Client: The target is a STAS domain-containing protein from Desulfosarcina.

Target sequence: MAVNFKIYRLRSQSKNSVRLALDGDFDGTSAHELINALAACEQGVDQVVIDTSGLKAIHPFGQAVLQRNLSDLRLRCPKLVFFGDHGRRLSRPWLQ

Starting minibinder: SELDKKLRRIDKKLAKVINKEWNKLSSDEEKIKLVEDFVKKNLPDLSKDKEFIDMIKDVIINFDLSAKEIISFVMALIDQFMSN

Backbone model:
């Protein structure tokens, strides 16, 4: 079930901006890992960008878990952006 | 959908501009101006949105994005702001 999923964190030296690069398969465990990583973003981080280009597959349950949490995540990280080939799919609000 | 058709059209136009000019620019200010001018021409409501513009400026200043990466980022941000 679990696949090799990793989050690679790159922090800007010129500003408190963070890039999280997602690699592997995005399932329910992966979604919780990402949510936890975003919750751990602390004071002084102005921007978080999620690079989805390394994802190989998105499991529907993982997508649903993330999307159900997006409103709360955007309140905590208002400059949160998902980009890359899968970014649009993951960042859309939960639609019935 | 009509939104998806519009986004594909914008993506094509953005890609043409960025692929032609991005790698010729040497400063963050020039790169920011290129993207801001594109948004002002093609998406005037978003060009007036301070949050949208600031997020573009910040990513250019804080990360060294390739042409492919800035196209993807700007399109993702447009989609995010227009999908409300």
């Amino acid at each position: 079930m679990a696949v090799n999923f990793k989050i690679y964190r790159l922090r800007s030296q010129s500003k408190n901006s963070v890039r999280l690069a997602l690699d592997g398969d995005f399932d329910g465990t992966s979604a919780h890992e990402l949510i936890n990583a975003l919750a751990a973003c602390e004071q002084g981080v102005d921007q978080v960008v999620i690079d989805t280009s390394g994802l190989k597959a998105i499991h529907p349950f993982g997508q649903a878990v993330l999307q159900r949490n997006l409103s709360d995540l955007r309140l905590r990280c208002p400059k949160l952006v998902f980009f890359g080939d899968h970014g649009r799919r993951l960042s859309r609000p939960w639609l019935q | 959908s009509e939104l998806d058709k519009k986004l594909r059209r914008i993506d094509k136009k953005l890609a043409k501009v960025i692929n032609k000019e991005w790698n010729k620019l040497s400063s963050d200010e020039e790169k920011i101006k290129l993207v801001e001018d594109f948004v002002k021409k093609n998406l005037p409501d978003l060009s007036k949105d301070k949050e949208f513009i600031d997020m573009i400026k910040d990513v250019i200043i804080n990360f060294d994005l390739s042409a492919k990466e800035i196209i993807s980022f700007v399109m993702a941000l447009i989609d995010q702001f227009m999908s409300n």

Consultant: However plausible, all structures and binding effects here are computed, not measured.

Client: Binder Ala76, in helix 5, rests against target Phe83. True or false: Ala76→Val would boost affinity.

Consultant: False; predicted affinity falls sharply, and no reliable pose emerges. The helix may sit too close to the target's strand to admit a branched side chain.

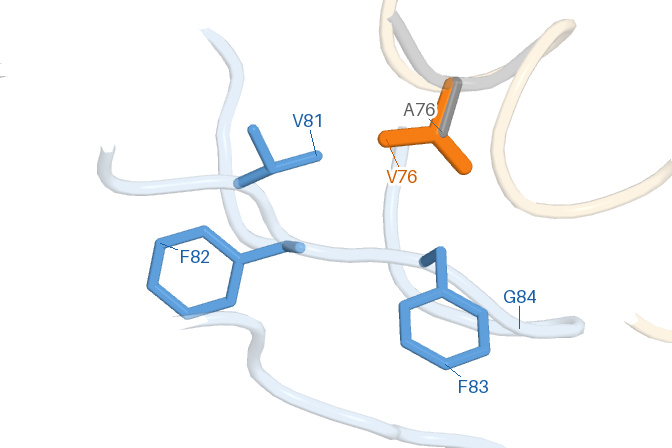
Ala76→Val overlaid on the starting pose, with the old side chain gray, the new one orange, and target Phe83 and its neighbors blue. These views use one predicted model apiece and draw its polar contacts as dashes; the text counts only contacts that most of the models share.

Client: Binder Asp58, in helix 4, forms salt bridges with target Lys15 and Lys79. Is binding stronger or weaker with Asp58→Leu?

Consultant: Much weaker, by prediction, with no dependable placement. Leucine cannot pair with either lysine, which probably explains the loss.

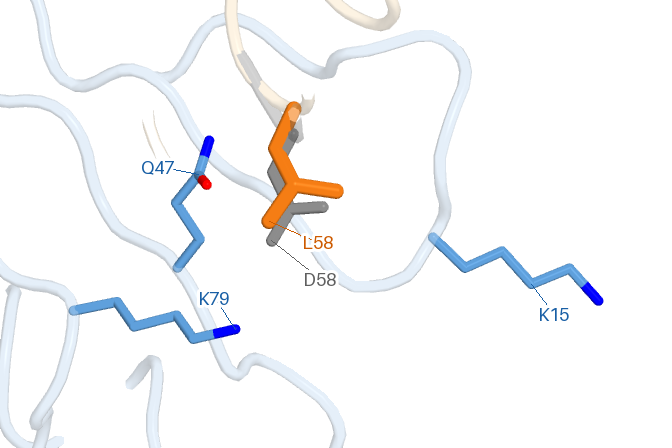
Asp58→Leu beside target Lys15, Gln47 and Lys79.

Client: Binder Asp4, in helix 1, pairs with target Arg88 and Arg92. Is Asp4→Gly worth synthesizing for tighter binding?

Consultant: No, it is predicted to bind far worse, and its pose is uncertain. Glycine removes the charge and may also loosen the helix.

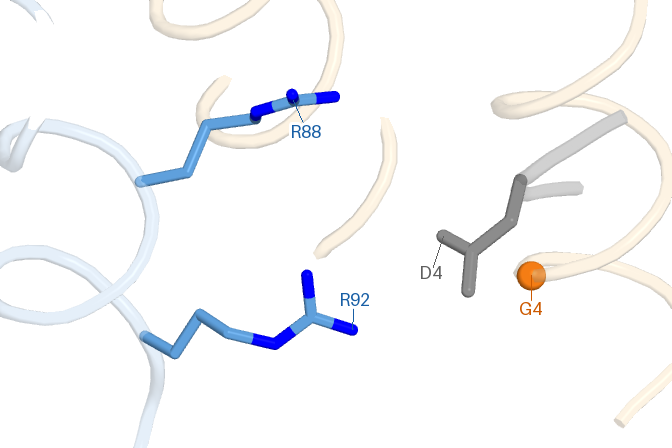
Asp4→Gly beside target Arg88 and Arg92.

Client: Binder Gln80, in helix 5, touches target Arg74 and hydrogen-bonds to the backbone of target Leu80. What happens with Gln80→Ile?

Consultant: Modelled binding gets much weaker, without a convincing pose. Isoleucine's side chain cannot hydrogen-bond, so the swap may leave that backbone group unpartnered.

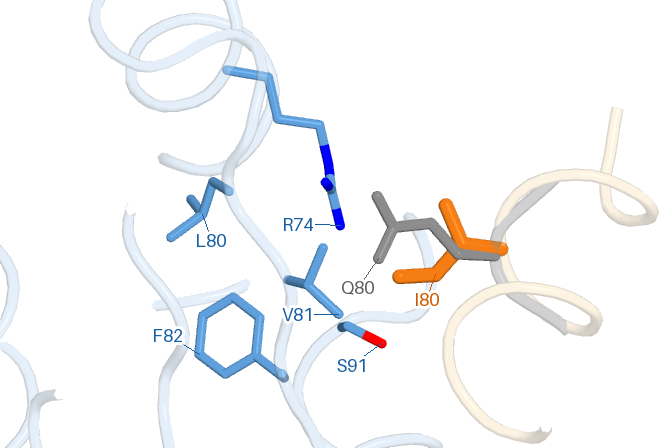
Gln80→Ile overlaid on the starting pose, near target Arg74 and Leu80.

Client: Binder Glu51, in helix 4, only grazes target Pro78. Judge Glu51→Met: does binding drop?

Consultant: No, predicted binding climbs, making this candidate the reference, the design that further swaps build on. Methionine just brushes target Lys79, so the contacts don't explain the gain.

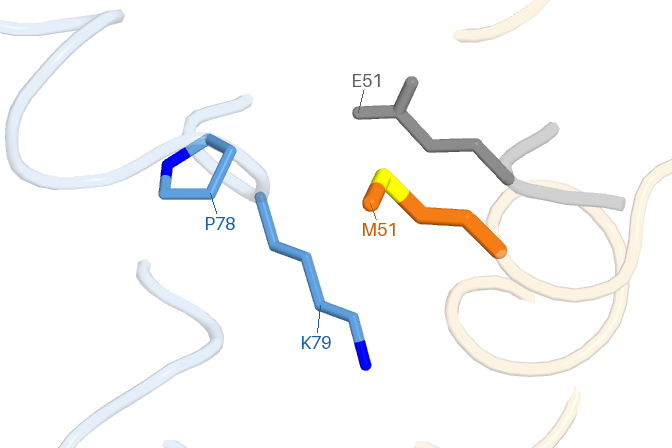
Glu51→Met beside target Pro78 and Lys79.

Client: Binder Phe63, in the loop between helices 4 and 5, nestles against target Ser12, Ser17, Val18, Arg19 and Val49. True or false: Phe63→Leu would raise affinity.

Consultant: False; computed affinity falls far below the reference, with no clear pose. Leucine is hydrophobic but probably cannot cover the strand as a flat ring does.

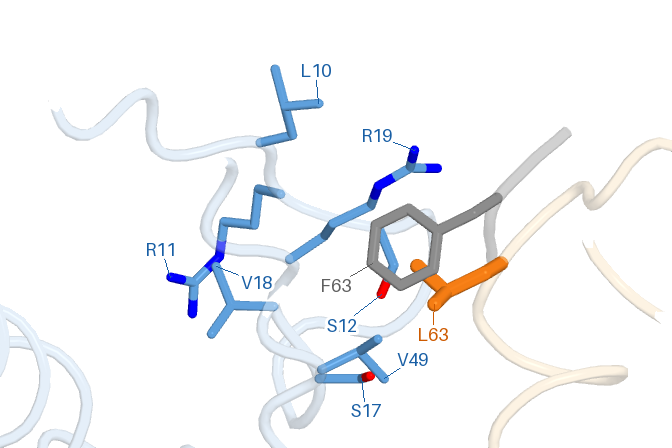
Phe63→Leu among target Ser12, Ser17, Val18, Arg19 and Val49.

Client: For that same ring, pick the word for binding with Phe63→Glu: stronger or weaker?

Consultant: Weaker, by a wide predicted margin, and the placement is unreliable. Glutamate likely loses the ring's packing and is costly to shield from water.

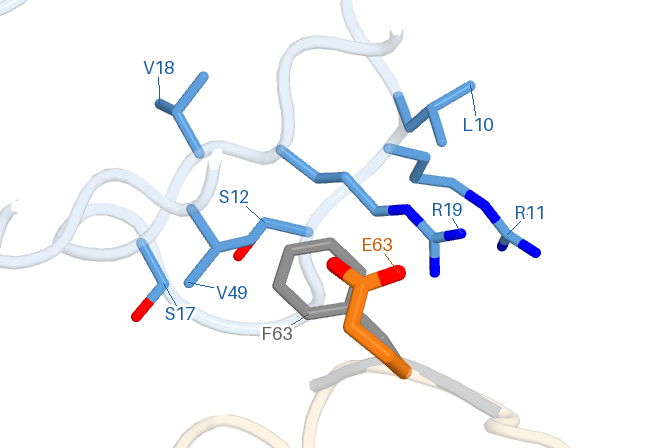
Phe63→Glu overlaid on the reference pose, near target Ser17, Val18 and Arg19.

Client: Binder Asn62, in helix 4, touches and hydrogen-bonds to target Ser17. Is Asn62→Asp worth making?

Consultant: Yes, likely; predicted binding improves, and Asp62 joins Met51 in the reference. Aspartate contacts target Ser12 and hydrogen-bonds to Ser14 and Ser17. It keeps asparagine's shape, and its carboxylate may be a better acceptor for these serines.

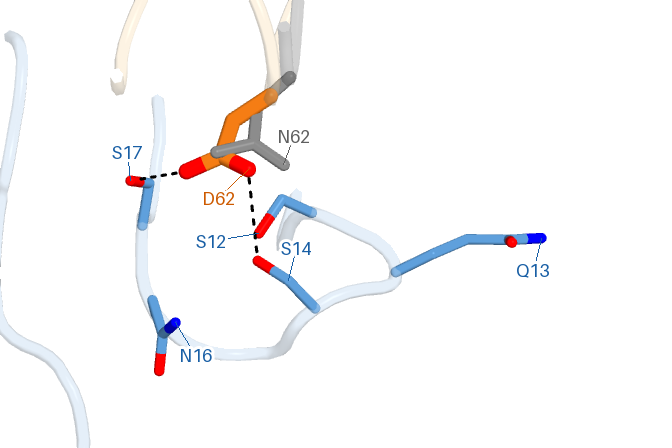
Asn62→Asp beside target Ser12, Ser14 and Ser17.

Client: Binder Val59, in helix 4, scarcely reaches target Gln47 and Val49. What happens if we go with Val59→Thr?

Consultant: Nothing really; predicted binding is roughly unchanged, so the reference keeps valine. Threonine adds a hydrogen bond to target Gln47, perhaps merely replacing one with water.

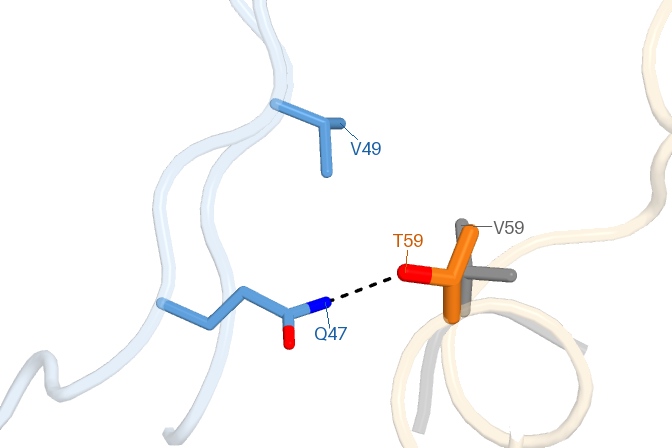
Val59→Thr beside target Gln47 and Val49.

Client: Binder Asp62 engages target Ser12, Ser14 and Ser17. Judge Asp62→Lys: does binding drop?

Consultant: Yes, it is predicted to drop steeply, leaving no trustworthy pose. Lysine is long and cannot accept hydrogen bonds through its charged tip, so it probably mismatches the serines.

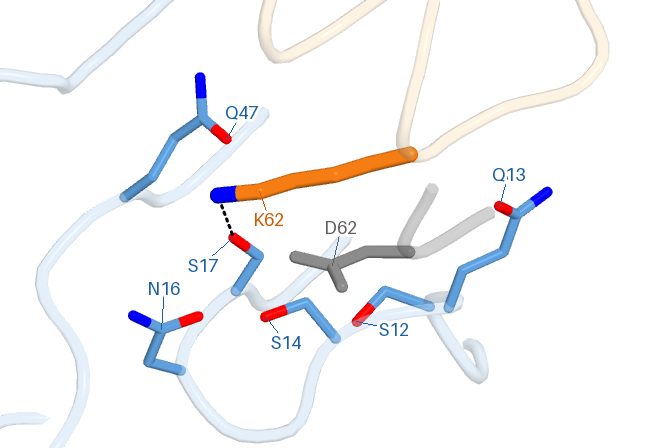
Asp62→Lys beside target Ser12, Ser14, Ser17 and Gln47.

Client: True or false: Asp62→Thr, facing those same serines, would boost affinity.

Consultant: False; expected affinity is much lower and the pose is unsettled. Polarity alone seems insufficient, as threonine may lack the reach that aspartate and asparagine share.

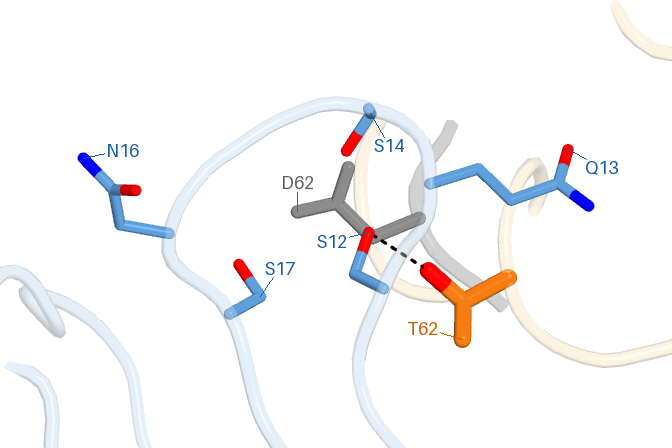
Asp62→Thr beside target Ser12, Ser14 and Ser17.

Client: With Asp62 present, binder Phe63 adds target Leu10 to its earlier contacts. Is binding stronger or weaker with Phe63→Leu now?

Consultant: Far weaker in the prediction. Leucine retains only target Arg19 and Val49. Binder Asp62 gains a hydrogen bond to target Ser17's backbone but stops touching Ser12, suggesting the ring helps seat this whole stretch.

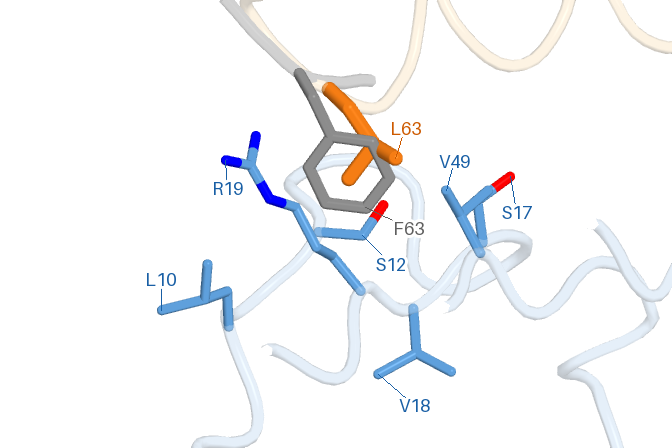
Phe63→Leu among target Leu10, Ser12, Ser17, Arg19 and Val49.

Client: Phe63→Tyr offers that same target patch another aromatic ring. Is this candidate worth synthesizing?

Consultant: No, it is expected to bind far worse. Without a credible pose the cause is uncertain, but the added hydroxyl may find neither room nor a partner.

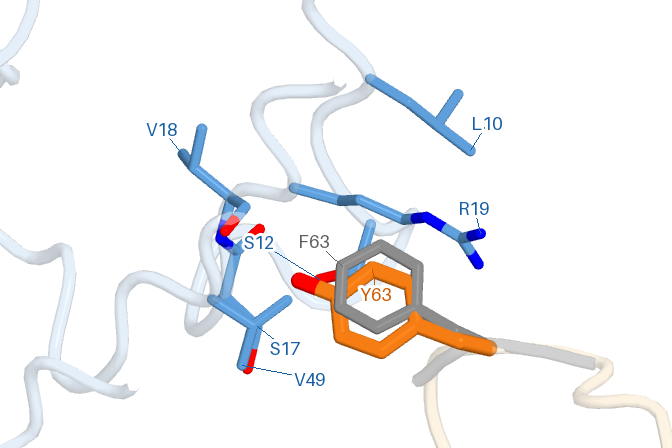
Phe63→Tyr overlaid on the reference pose, near target Leu10, Ser12 and Val18.

Client: And what happens at that patch with Phe63→Gln?

Consultant: Computed binding gets much weaker, with no well-defined complex. Glutamine is neutral, so glutamate's trouble probably goes beyond charge to the missing ring.

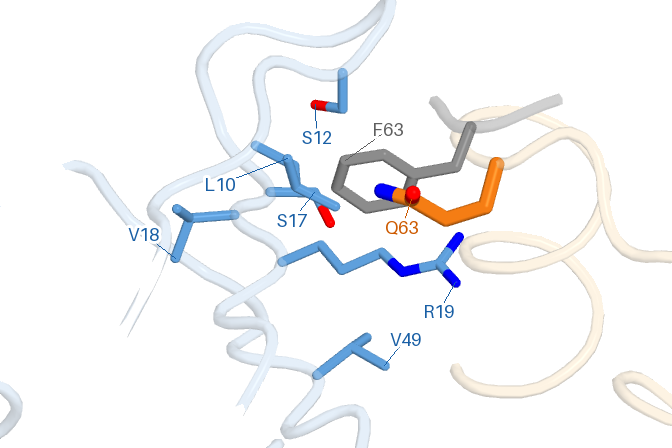
Phe63→Gln among target Ser12, Ser17, Val18 and Arg19.

Client: Binder Leu65, in the same loop, makes only glancing contact with target Arg19. Judge Leu65→Phe: does binding drop?

Consultant: No, predicted binding climbs greatly, and Phe65 enters the reference. The ring lies against target Arg19 and Phe83, plausibly adding cation–π and aromatic contacts. That apparently outweighs binder Phe63 losing target Val49, and binder Asp58 nearing the like charge of target Asp46.

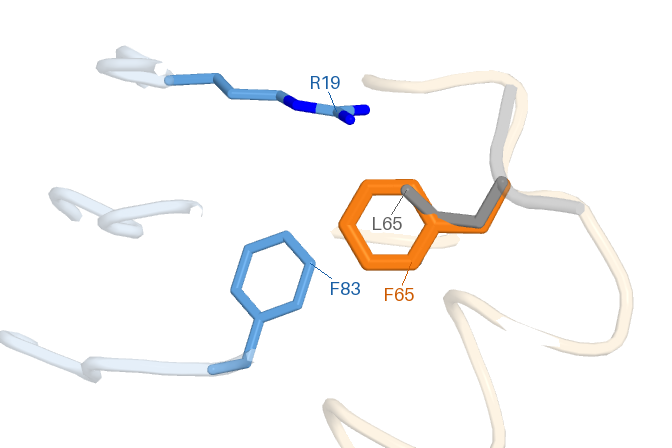
Leu65→Phe beside target Arg19 and Phe83.

Client: Binder Ala76 still rests on target Phe83. True or false: Ala76→Ile would increase affinity.

Consultant: False; modelled affinity falls sharply. Isoleucine touches target Phe82, Phe83 and Gly87, binder Met55 shifts its packing from target Gln47 to Val81, and binder Phe63 regains target Val49. The added contacts don't explain the loss; as with valine, bulk may disturb the helix's seating.

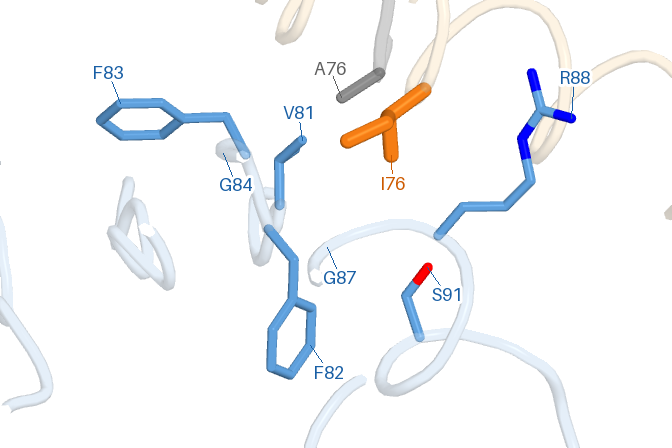
Ala76→Ile beside target Phe82, Phe83 and Gly87.

Client: Binder Met55, in helix 4, lies against target Gln47 and Lys79, with a backbone hydrogen bond to Gln47. Stronger or weaker with Met55→Leu?

Consultant: Much weaker, by prediction. Leucine touches both residues, but the hydrogen bond goes. Binder Met51, Asp62 and Phe63 also lose packing against target Pro78, Ser17 and Ser12, respectively. Branching may nudge the helix where flexible methionine adapts.

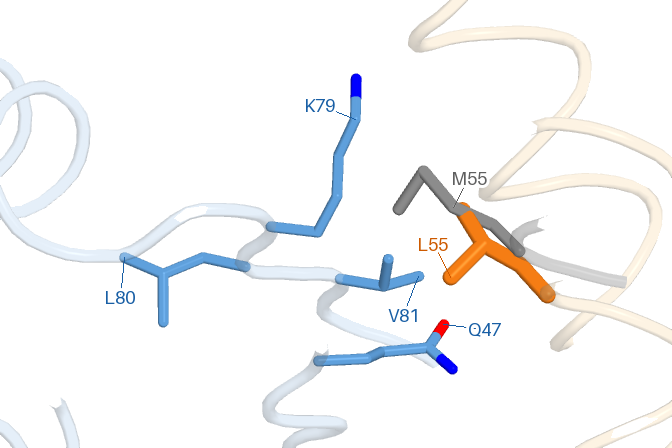
Met55→Leu beside target Gln47 and Lys79.

Client: Alongside Phe65, binder Phe63 covers target Ser12, Ser17, Val18 and Arg19. Is Phe63→Glu worth making in this setting?

Consultant: No, predicted binding is far worse, and no pose is convincing. The nearby ring apparently cannot stand in for Phe63.

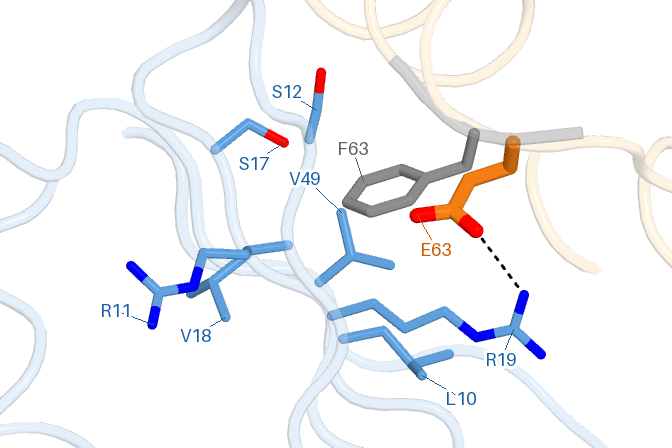
Phe63→Glu among target Ser12, Ser17, Val18 and Arg19.

Client: Which candidate is best overall?

Consultant: The one carrying Glu51→Met, Asn62→Asp and Leu65→Phe. It is predicted to bind far better than the start, with a confidently modelled interface.

Its sequence: SELDKKLRRIDKKLAKVINKEWNKLSSDEEKIKLVEDFVKKNLPDLSKDKMFIDMIKDVIIDFDFSAKEIISFVMALIDQFMSN

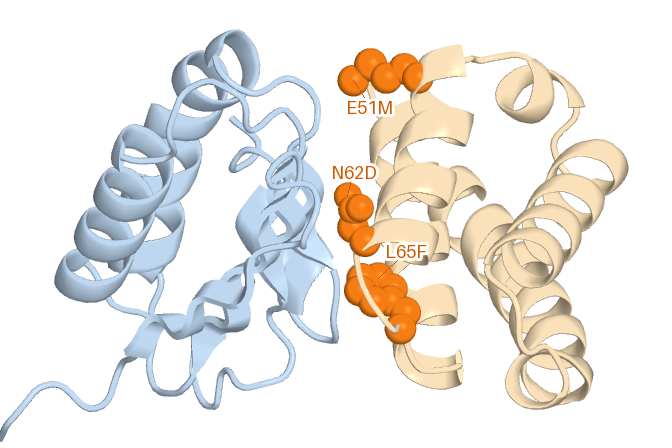
The whole complex, with the target pale blue, the binder pale orange and the side chains that differ from the start as orange spheres.

Client: What does this target want from a binder?

Consultant: The predictions favor phenylalanine at binder positions 63 and 65, both against target Arg19, and aspartate at 62 for the target's serines. They favor methionine at 51 and 55, near target Lys79, and a small alanine at 76 against target Phe83.

They also support keeping binder Asp4 and Asp58 opposite the target's positive charges, and Gln80 for its hydrogen bond to the target's backbone. Binder Phe73 and Leu77 cover target Val81, while binder Glu69 and Asp79 pair with target arginines, though no swap tests these.

Avoid branched bulk at binder position 76, leucine at 55, lysine or threonine at 62, and even close substitutes for Phe63. An extra hydrogen bond at 59 brings no predicted benefit.